Designing an antibody Fv against an MqsR family toxin

The target is a type II toxin-antitoxin system MqsR family toxin from a Hydrogenedentes bacterium: MEKRRAHYDLARAKHLIRQGAFRVTTVALSCARRDFAITDARRIAEIVLTLSSTQLHKSMTTIADPRVWQDVYHGNVYGIDAYIKIQIANETTVIISFKELEHD

The starting Fv, numbered sequentially along each chain, is: VH: EVQLVESGGGLVQPGGSLRLSCAASGFTVKSYKMHWVRQAPGKGLEWVGWIRKATGNIDYADSVKGRFTISADTSKNTAYLQMNSLRAEDTAVYYCARDNNAIDYWGQGTLVTVSS VL: DIQMTQSPSSLSASVGDRVTITCRASQDIEDWLAWYQQKPGKAPKLLIYSASTLQSGVPSRFSGSGSGTDFTLTISSLQPEDFATYYCQQDYTLSYTFGQGTKVEIK

Folding the sequences together gives this model.
Amino acid sequence: MEKRRAHYDLARAKHLIRQGAFRVTTVALSCARRDFAITDARRIAEIVLTLSSTQLHKSMTTIADPRVWQDVYHGNVYGIDAYIKIQIANETTVIISFKELEHD
Amino acid sequence: EVQLVESGGGLVQPGGSLRLSCAASGFTVKSYKMHWVRQAPGKGLEWVGWIRKATGNIDYADSVKGRFTISADTSKNTAYLQMNSLRAEDTAVYYCARDNNAIDYWGQGTLVTVSS
Amino acid sequence: DIQMTQSPSSLSASVGDRVTITCRASQDIEDWLAWYQQKPGKAPKLLIYSASTLQSGVPSRFSGSGSGTDFTLTISSLQPEDFATYYCQQDYTLSYTFGQGTKVEIK
């Protein structure tokens, strides 16, 4: 399922990041390195802190569990459009995707 | 009541090592962002680094990266600062502190003196 | 790396005076600024967080204002127990920085 509204409050997600309550998935780390030469989870989290709610693209459920929602933002990293997907789980912001946004 | 008690400070030679401990009570160290902040004699506050043990996230000031390591032991409810390759400019009172929206509780500090 | 610059470095004031301390950030930090008080021989104490939110148990004569790059701590009526050094600190980034401090002396 998809919707055009955030499932998670972005201010809450950012608050958790500032409290150190964040995690970056292995896939998000790999894509961040590939697309932006970013190898540090801390740097990825700091970029999420710069997002605004107006950059929300959609929210979507996972294939594995349709009760789990993930919010997709279109950000900008070093002048490149970025696909950034987050959720909140167990009082922790999880950065699920962090990759170059494909236009073509 | 929240309490933080630092220990392990002392006199050490340049190039030496020292391990500081921060015993916490009244809250669970694992669940909070824990800081180390230092203050050289007669000088201002300098942030050293933090750990969030529950997520494993850690950050350091550039002045200590590669030389200092922050850790925590949940079974002892204690945070640690391992200091290696110590320099004279590391001489300071070292505070541990808890962060909950801001640094809301501080220990009494422990003095580290790095001198030949 | 965000530098925090406090003004003045020190000041002397009389009991009852209105005291203003400023803090300038090297870049926009929104409202992610805290103020601390430190008395001689003691650990720092949180006064204000999020630029203007007064910490529980802190007297109402303390107030904070500002956003972006320029911030102010105000003591509306200075008391003898307010003799201390005051520090600003940004938590906008994951790597924190403190200002150099402002020493307040009571005449």

All structures and outcomes here come from computational predictions of the complex, and none is measured.

1. What does light-chain W32Q + L94Y, in CDR-L1 and CDR-L3, do to the starting sequence? Predicted affinity decreases sharply. At the start, light-chain W32 rests against target R18, and light-chain L94 sits among target I17, F22, R42 and E46. The new design cannot be placed reliably on the target. Losing the tryptophan ring or crowding the leucine site could each be responsible, and the starting sequence remains the parent.

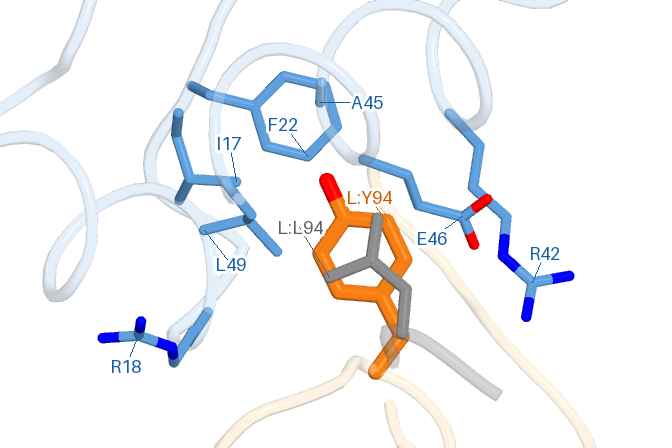
Light-chain L94Y, with the old side chain gray, the new one orange, and target residues including I17, F22, R42 and E46 blue. These views use one predicted model apiece and draw its polar contacts as dashes; only those that persist from model to model count as bonds in the text.

2. How does heavy-chain N57M + light-chain S95Y fare? It is much less likely to bind, by the model. Heavy-chain N57, in CDR-H2, hydrogen-bonds to the backbone of target G20 and F22 and lies against F22, whereas light-chain S95 only grazes target E46. No dependable complex emerges. Methionine cannot reproduce the amide's hydrogen bonds, a plausible cause, although the bulky tyrosine may contribute.

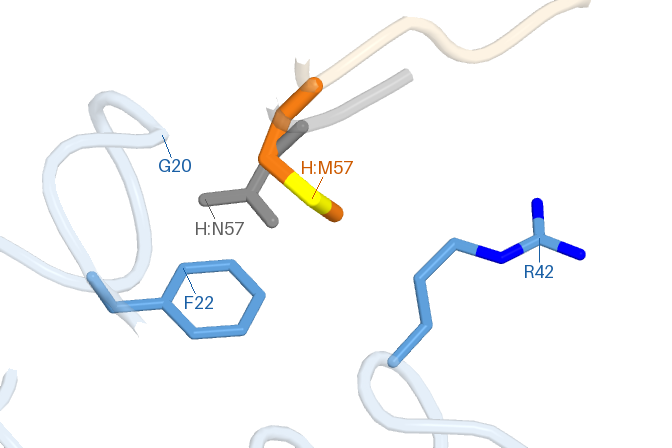
Heavy-chain N57M beside target G20, F22 and R42.

3. Is heavy-chain N57W + light-chain L94E expected to help or hurt? It is expected to hurt badly, leaving the binding arrangement uncertain. Tryptophan replaces the small amide that bonds to the target backbone, while glutamate brings a charge to the site bordered by target I17, F22 and the acidic E46. Either mismatch might be enough.

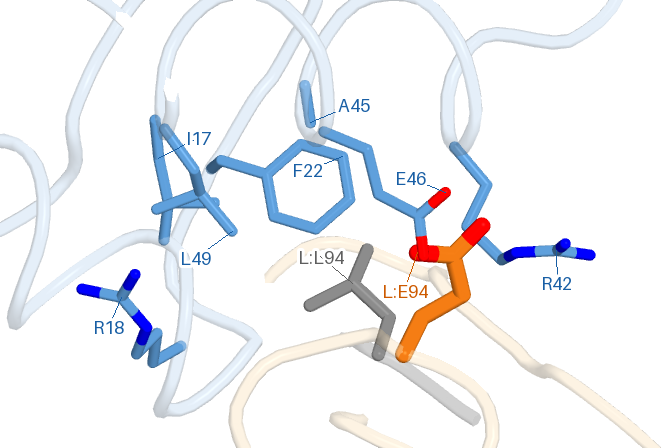
Light-chain L94E, laid onto the earlier design's pose, near target I17, F22, R42 and E46.

4. What follows from light-chain T93G + Y96D, both in CDR-L3? The modelled interface improves, and this design becomes the parent sequence. The threonine and tyrosine only brush target E46 and R18, respectively, and neither replacement makes a lasting contact. Light-chain L94 also loses its backbone hydrogen bond to target E46, so the contacts do not explain the gain.

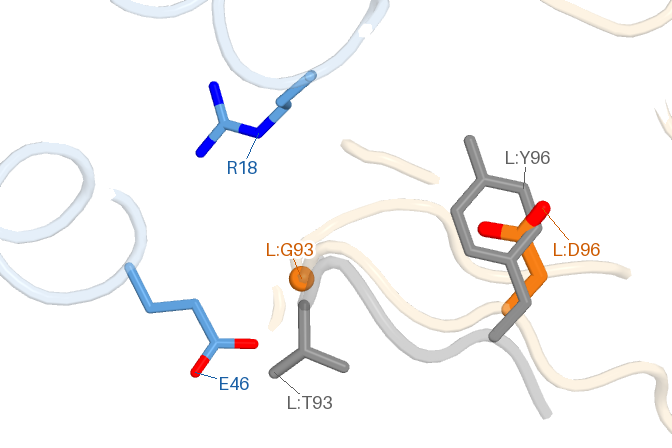
Light-chain T93G + Y96D with target R18 and E46.

5. Which way does predicted affinity move with heavy-chain R52H + light-chain L94V? It decreases. Heavy-chain R52, in CDR-H2, hydrogen-bonds to the backbone of target Q19; histidine lies against target G20 and A21 but lacks that bond. The shorter valine still meets target R42 and E46 but no longer reaches the hydrophobic I17 and F22. Both losses may matter, and neither change is kept.

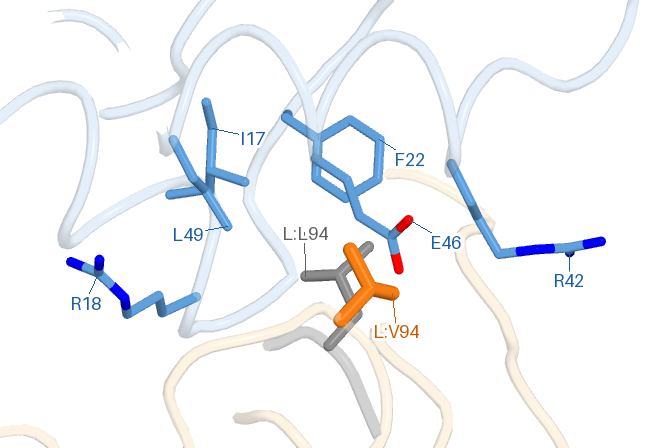
Light-chain L94V among target I17, F22, R42 and E46.

6. How does heavy-chain R52V + light-chain D91N compare with the parent sequence? It is expected to be a weaker binder. Valine keeps contact with target G20 but has no polar side-chain group for the backbone of Q19. Light-chain position 91, in CDR-L3, skims target R18 both before and after, so the missing hydrogen bond is the likelier explanation, though it is not tested alone.

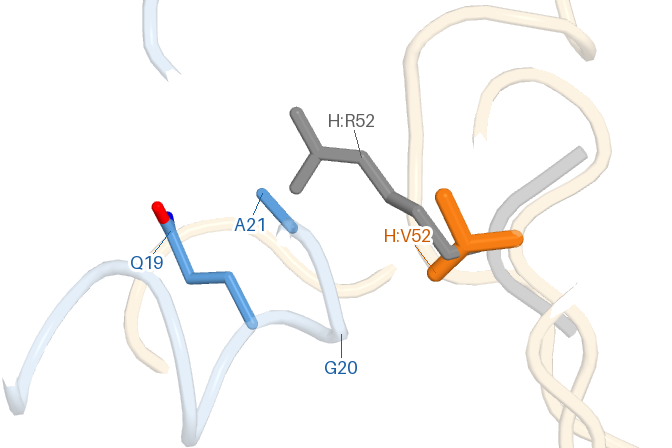
Heavy-chain R52V beside target Q19, G20 and A21.

7. What happens with heavy-chain T55S + N101F? The modelled interface deteriorates. In CDR-H2, serine preserves threonine's hydrogen bond to the backbone of target G20 but, with one methyl group fewer, loses the packing against A21. In CDR-H3, phenylalanine leans on target H15 where asparagine forms a hydrogen bond. The cost could come from either site.

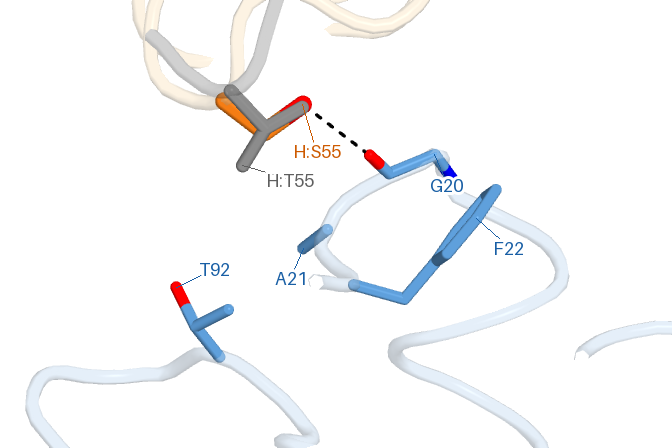
Heavy-chain T55S with target G20, A21, F22 and T92.

8. Is a design with heavy-chain D59E + light-chain L94N more or less likely to bind? By the model it is far less likely to, and its placement is unreliable. In the parent sequence, heavy-chain D59 of CDR-H2 forms a salt bridge with target R42. Glutamate retains the charge but may be too long for that geometry, while asparagine puts a polar amide where leucine covers target I17 and F22.

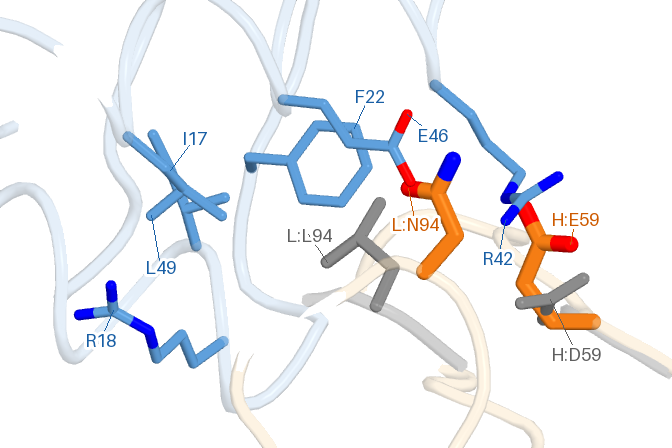
Heavy-chain D59E + light-chain L94N, laid onto the earlier design's pose, near target I17, F22, R42 and E46.

9. What is the effect of heavy-chain K33T + light-chain D91Q? There is a large decrease in predicted affinity, with no trustworthy structure to inspect. Heavy-chain K33, in CDR-H1, hydrogen-bonds to the backbone of target R18 and lies along Q19. Threonine is probably too short to do the same. Light-chain D91 has only marginal contact with target R18, but its replacement may also play a part.

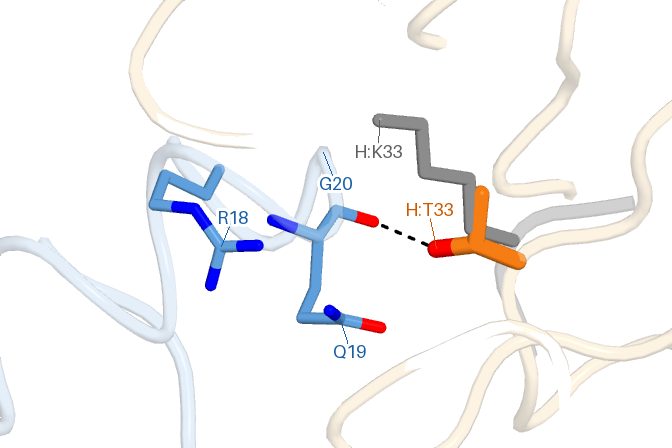
Heavy-chain K33T beside target R18, Q19 and G20.

10. How does the modelled interface respond to heavy-chain R52D + T55E? It deteriorates severely, and no clear binding mode remains. The original residues hydrogen-bond to the backbone of target Q19 and G20. Carboxylates cannot donate hydrogen bonds to backbone carbonyls, and neighbouring acids in CDR-H2 may also repel each other, which could account for the result.

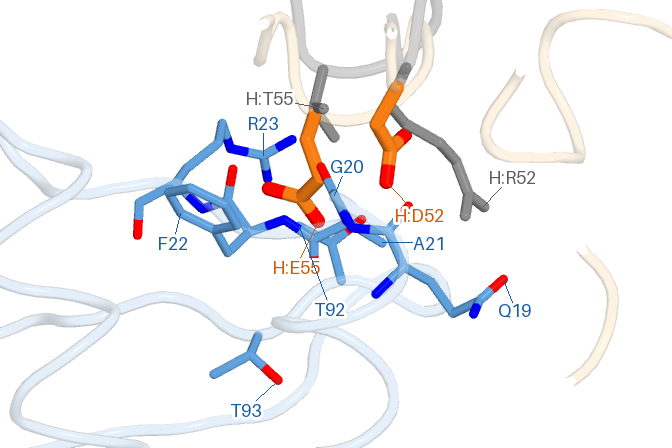
Heavy-chain R52D + T55E, laid onto the earlier design's pose, near target Q19, G20, A21 and T92.

11. What comes of light-chain W32R + Y92F? The design is expected to be a stronger binder and becomes the parent sequence. Arginine packs against target R18, as tryptophan does, but brings like charges together. Light-chain position 92, in CDR-L3, gives up a backbone hydrogen bond to target R18 for faint contact with R18 and L49, and heavy-chain N101 loses its bond to target H15. These contacts offer no clear reason for the improvement.

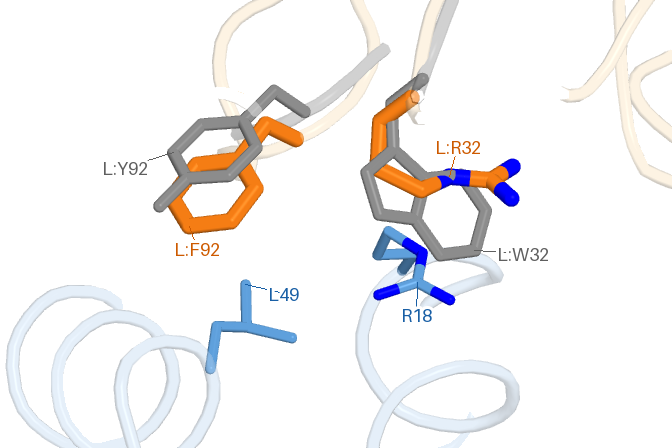
Light-chain W32R + Y92F with target R18 and L49.

12. Where does heavy-chain N101L + light-chain R32K take predicted affinity? It stays about the same, so the parent sequence is retained. Leucine, like asparagine, only brushes target H15 and Q19, and lysine keeps a positive charge against target R18. Light-chain E30 gains a salt bridge and light-chain F92 a backbone hydrogen bond, both with target R18, without evident net benefit.

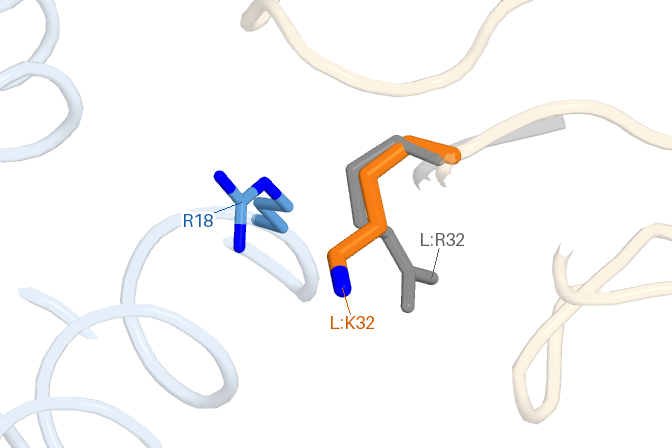
Light-chain R32K beside target R18.

13. What should be expected of heavy-chain N57D + D99E? The pair is predicted to hurt greatly, and the complex is left poorly defined. Aspartate resembles asparagine in shape but lacks the amide donor, probably disrupting the bonds to the backbone of target G20 and F22. Heavy-chain D99, in CDR-H3, hydrogen-bonds to target Q19, and lengthening it may disturb that contact too.

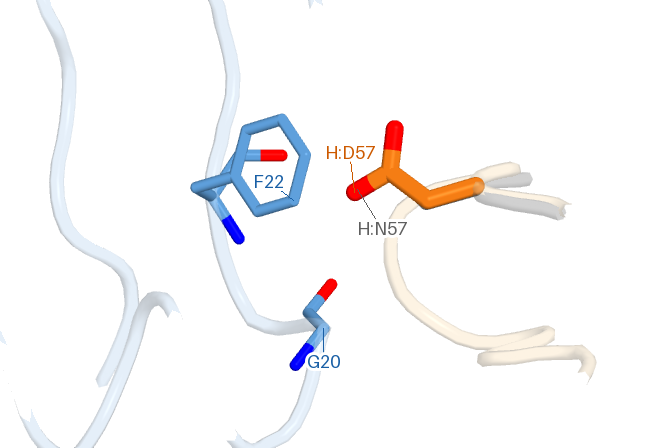
Heavy-chain N57D, laid onto the earlier design's pose, near target G20 and F22.

14. What does heavy-chain R52N do on its own? Predicted affinity increases, and the change is carried forward. Asparagine keeps both the hydrogen bond to the backbone of target Q19 and the packing against G20, whereas histidine and valine lose the bond. The unchanged contacts do not explain its advantage over arginine; perhaps a shorter, neutral side chain makes them with less loss of flexibility.

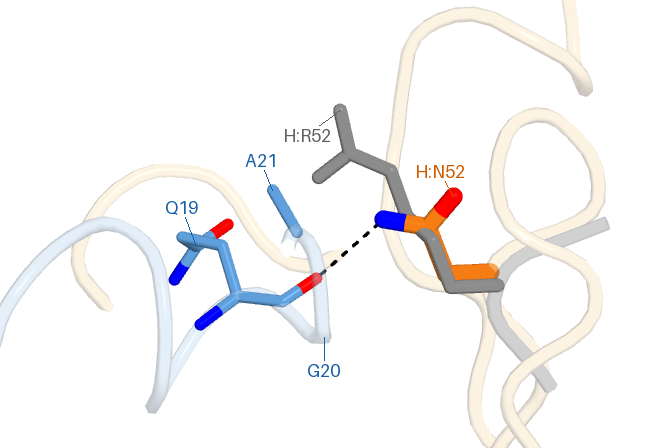
Heavy-chain R52N with target Q19, G20 and A21.

15. How does heavy-chain T55L + N101G turn out? The modelled interface improves, and both changes enter the parent sequence. Leucine gives up the hydrogen bond to target G20 but packs against T92 as well as A21. Glycine, like asparagine, scarcely meets target H15 and Q19. Broader nonpolar contact at heavy-chain position 55 would fit the serine and glutamate results too, although glycine may share the credit.

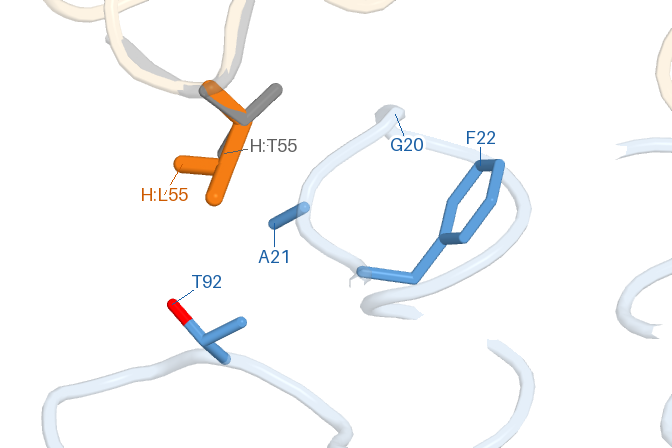
Heavy-chain T55L beside target G20, A21, F22 and T92.

16. What does light-chain L94N do on its own? It gives what is expected to be a far weaker binder, and the change is dropped. Leucine's contacts with target I17, F22, R42 and E46 give way to an uncertain arrangement. Since asparagine is similar in size, the site probably needs hydrophobic character. This change could also suffice to explain design 8, leaving the effect of heavy-chain D59E unknown.

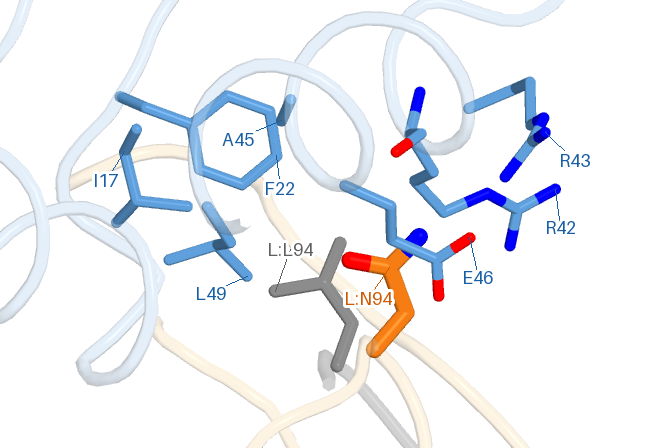
Light-chain L94N, laid onto the earlier design's pose, near target I17, F22, R42 and E46.

The best overall is design 15, which is much more likely to bind than the start, by the model. It carries heavy-chain R52N + T55L + N101G and light-chain W32R + Y92F + T93G + Y96D, and its interface is predicted with confidence.

Its sequence is: VH: EVQLVESGGGLVQPGGSLRLSCAASGFTVKSYKMHWVRQAPGKGLEWVGWINKALGNIDYADSVKGRFTISADTSKNTAYLQMNSLRAEDTAVYYCARDNGAIDYWGQGTLVTVSS VL: DIQMTQSPSSLSASVGDRVTITCRASQDIEDRLAWYQQKPGKAPKLLIYSASTLQSGVPSRFSGSGSGTDFTLTISSLQPEDFATYYCQQDFGLSDTFGQGTKVEIK

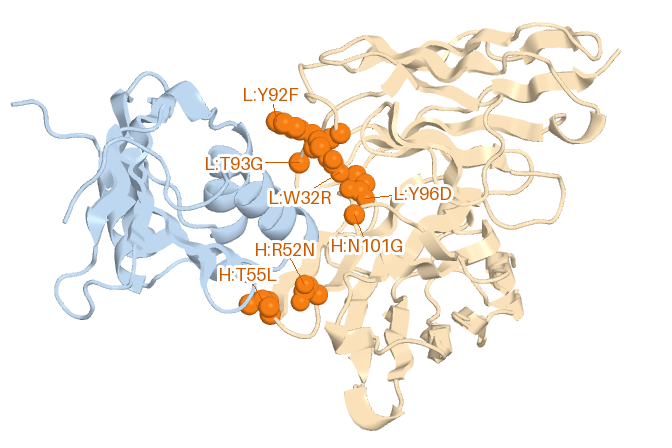
The whole final complex, with the target pale blue, the binder pale orange and the side chains that differ from the start as orange spheres.

The predictions favor a binder that hydrogen-bonds to the target backbone from R18 to F22, using a long donor at heavy-chain K33 and small amides at heavy-chain N52 and N57. Around these, heavy-chain W50 covers target G20, and a nonpolar side chain such as heavy-chain L55 reaches target A21 and T92. Light-chain position 94 favors leucine, which spans target I17, F22, R42 and E46. Acidic residues complete the modelled interface: heavy-chain D59 pairs with target R42, heavy-chain D99 hydrogen-bonds to target Q19, and light-chain E30 pairs with target K14. Light-chain position 32 accepts arginine or lysine against target R18 despite the shared charge.

The clearest thing to avoid is a polar replacement for light-chain L94. On the less direct evidence of paired changes, the predictions also disfavor valine or tyrosine there, shortening heavy-chain K33, replacing heavy-chain N57, losing the hydrogen bond from heavy-chain position 52, and placing acids at heavy-chain positions 52, 55 and 57, which face the target backbone.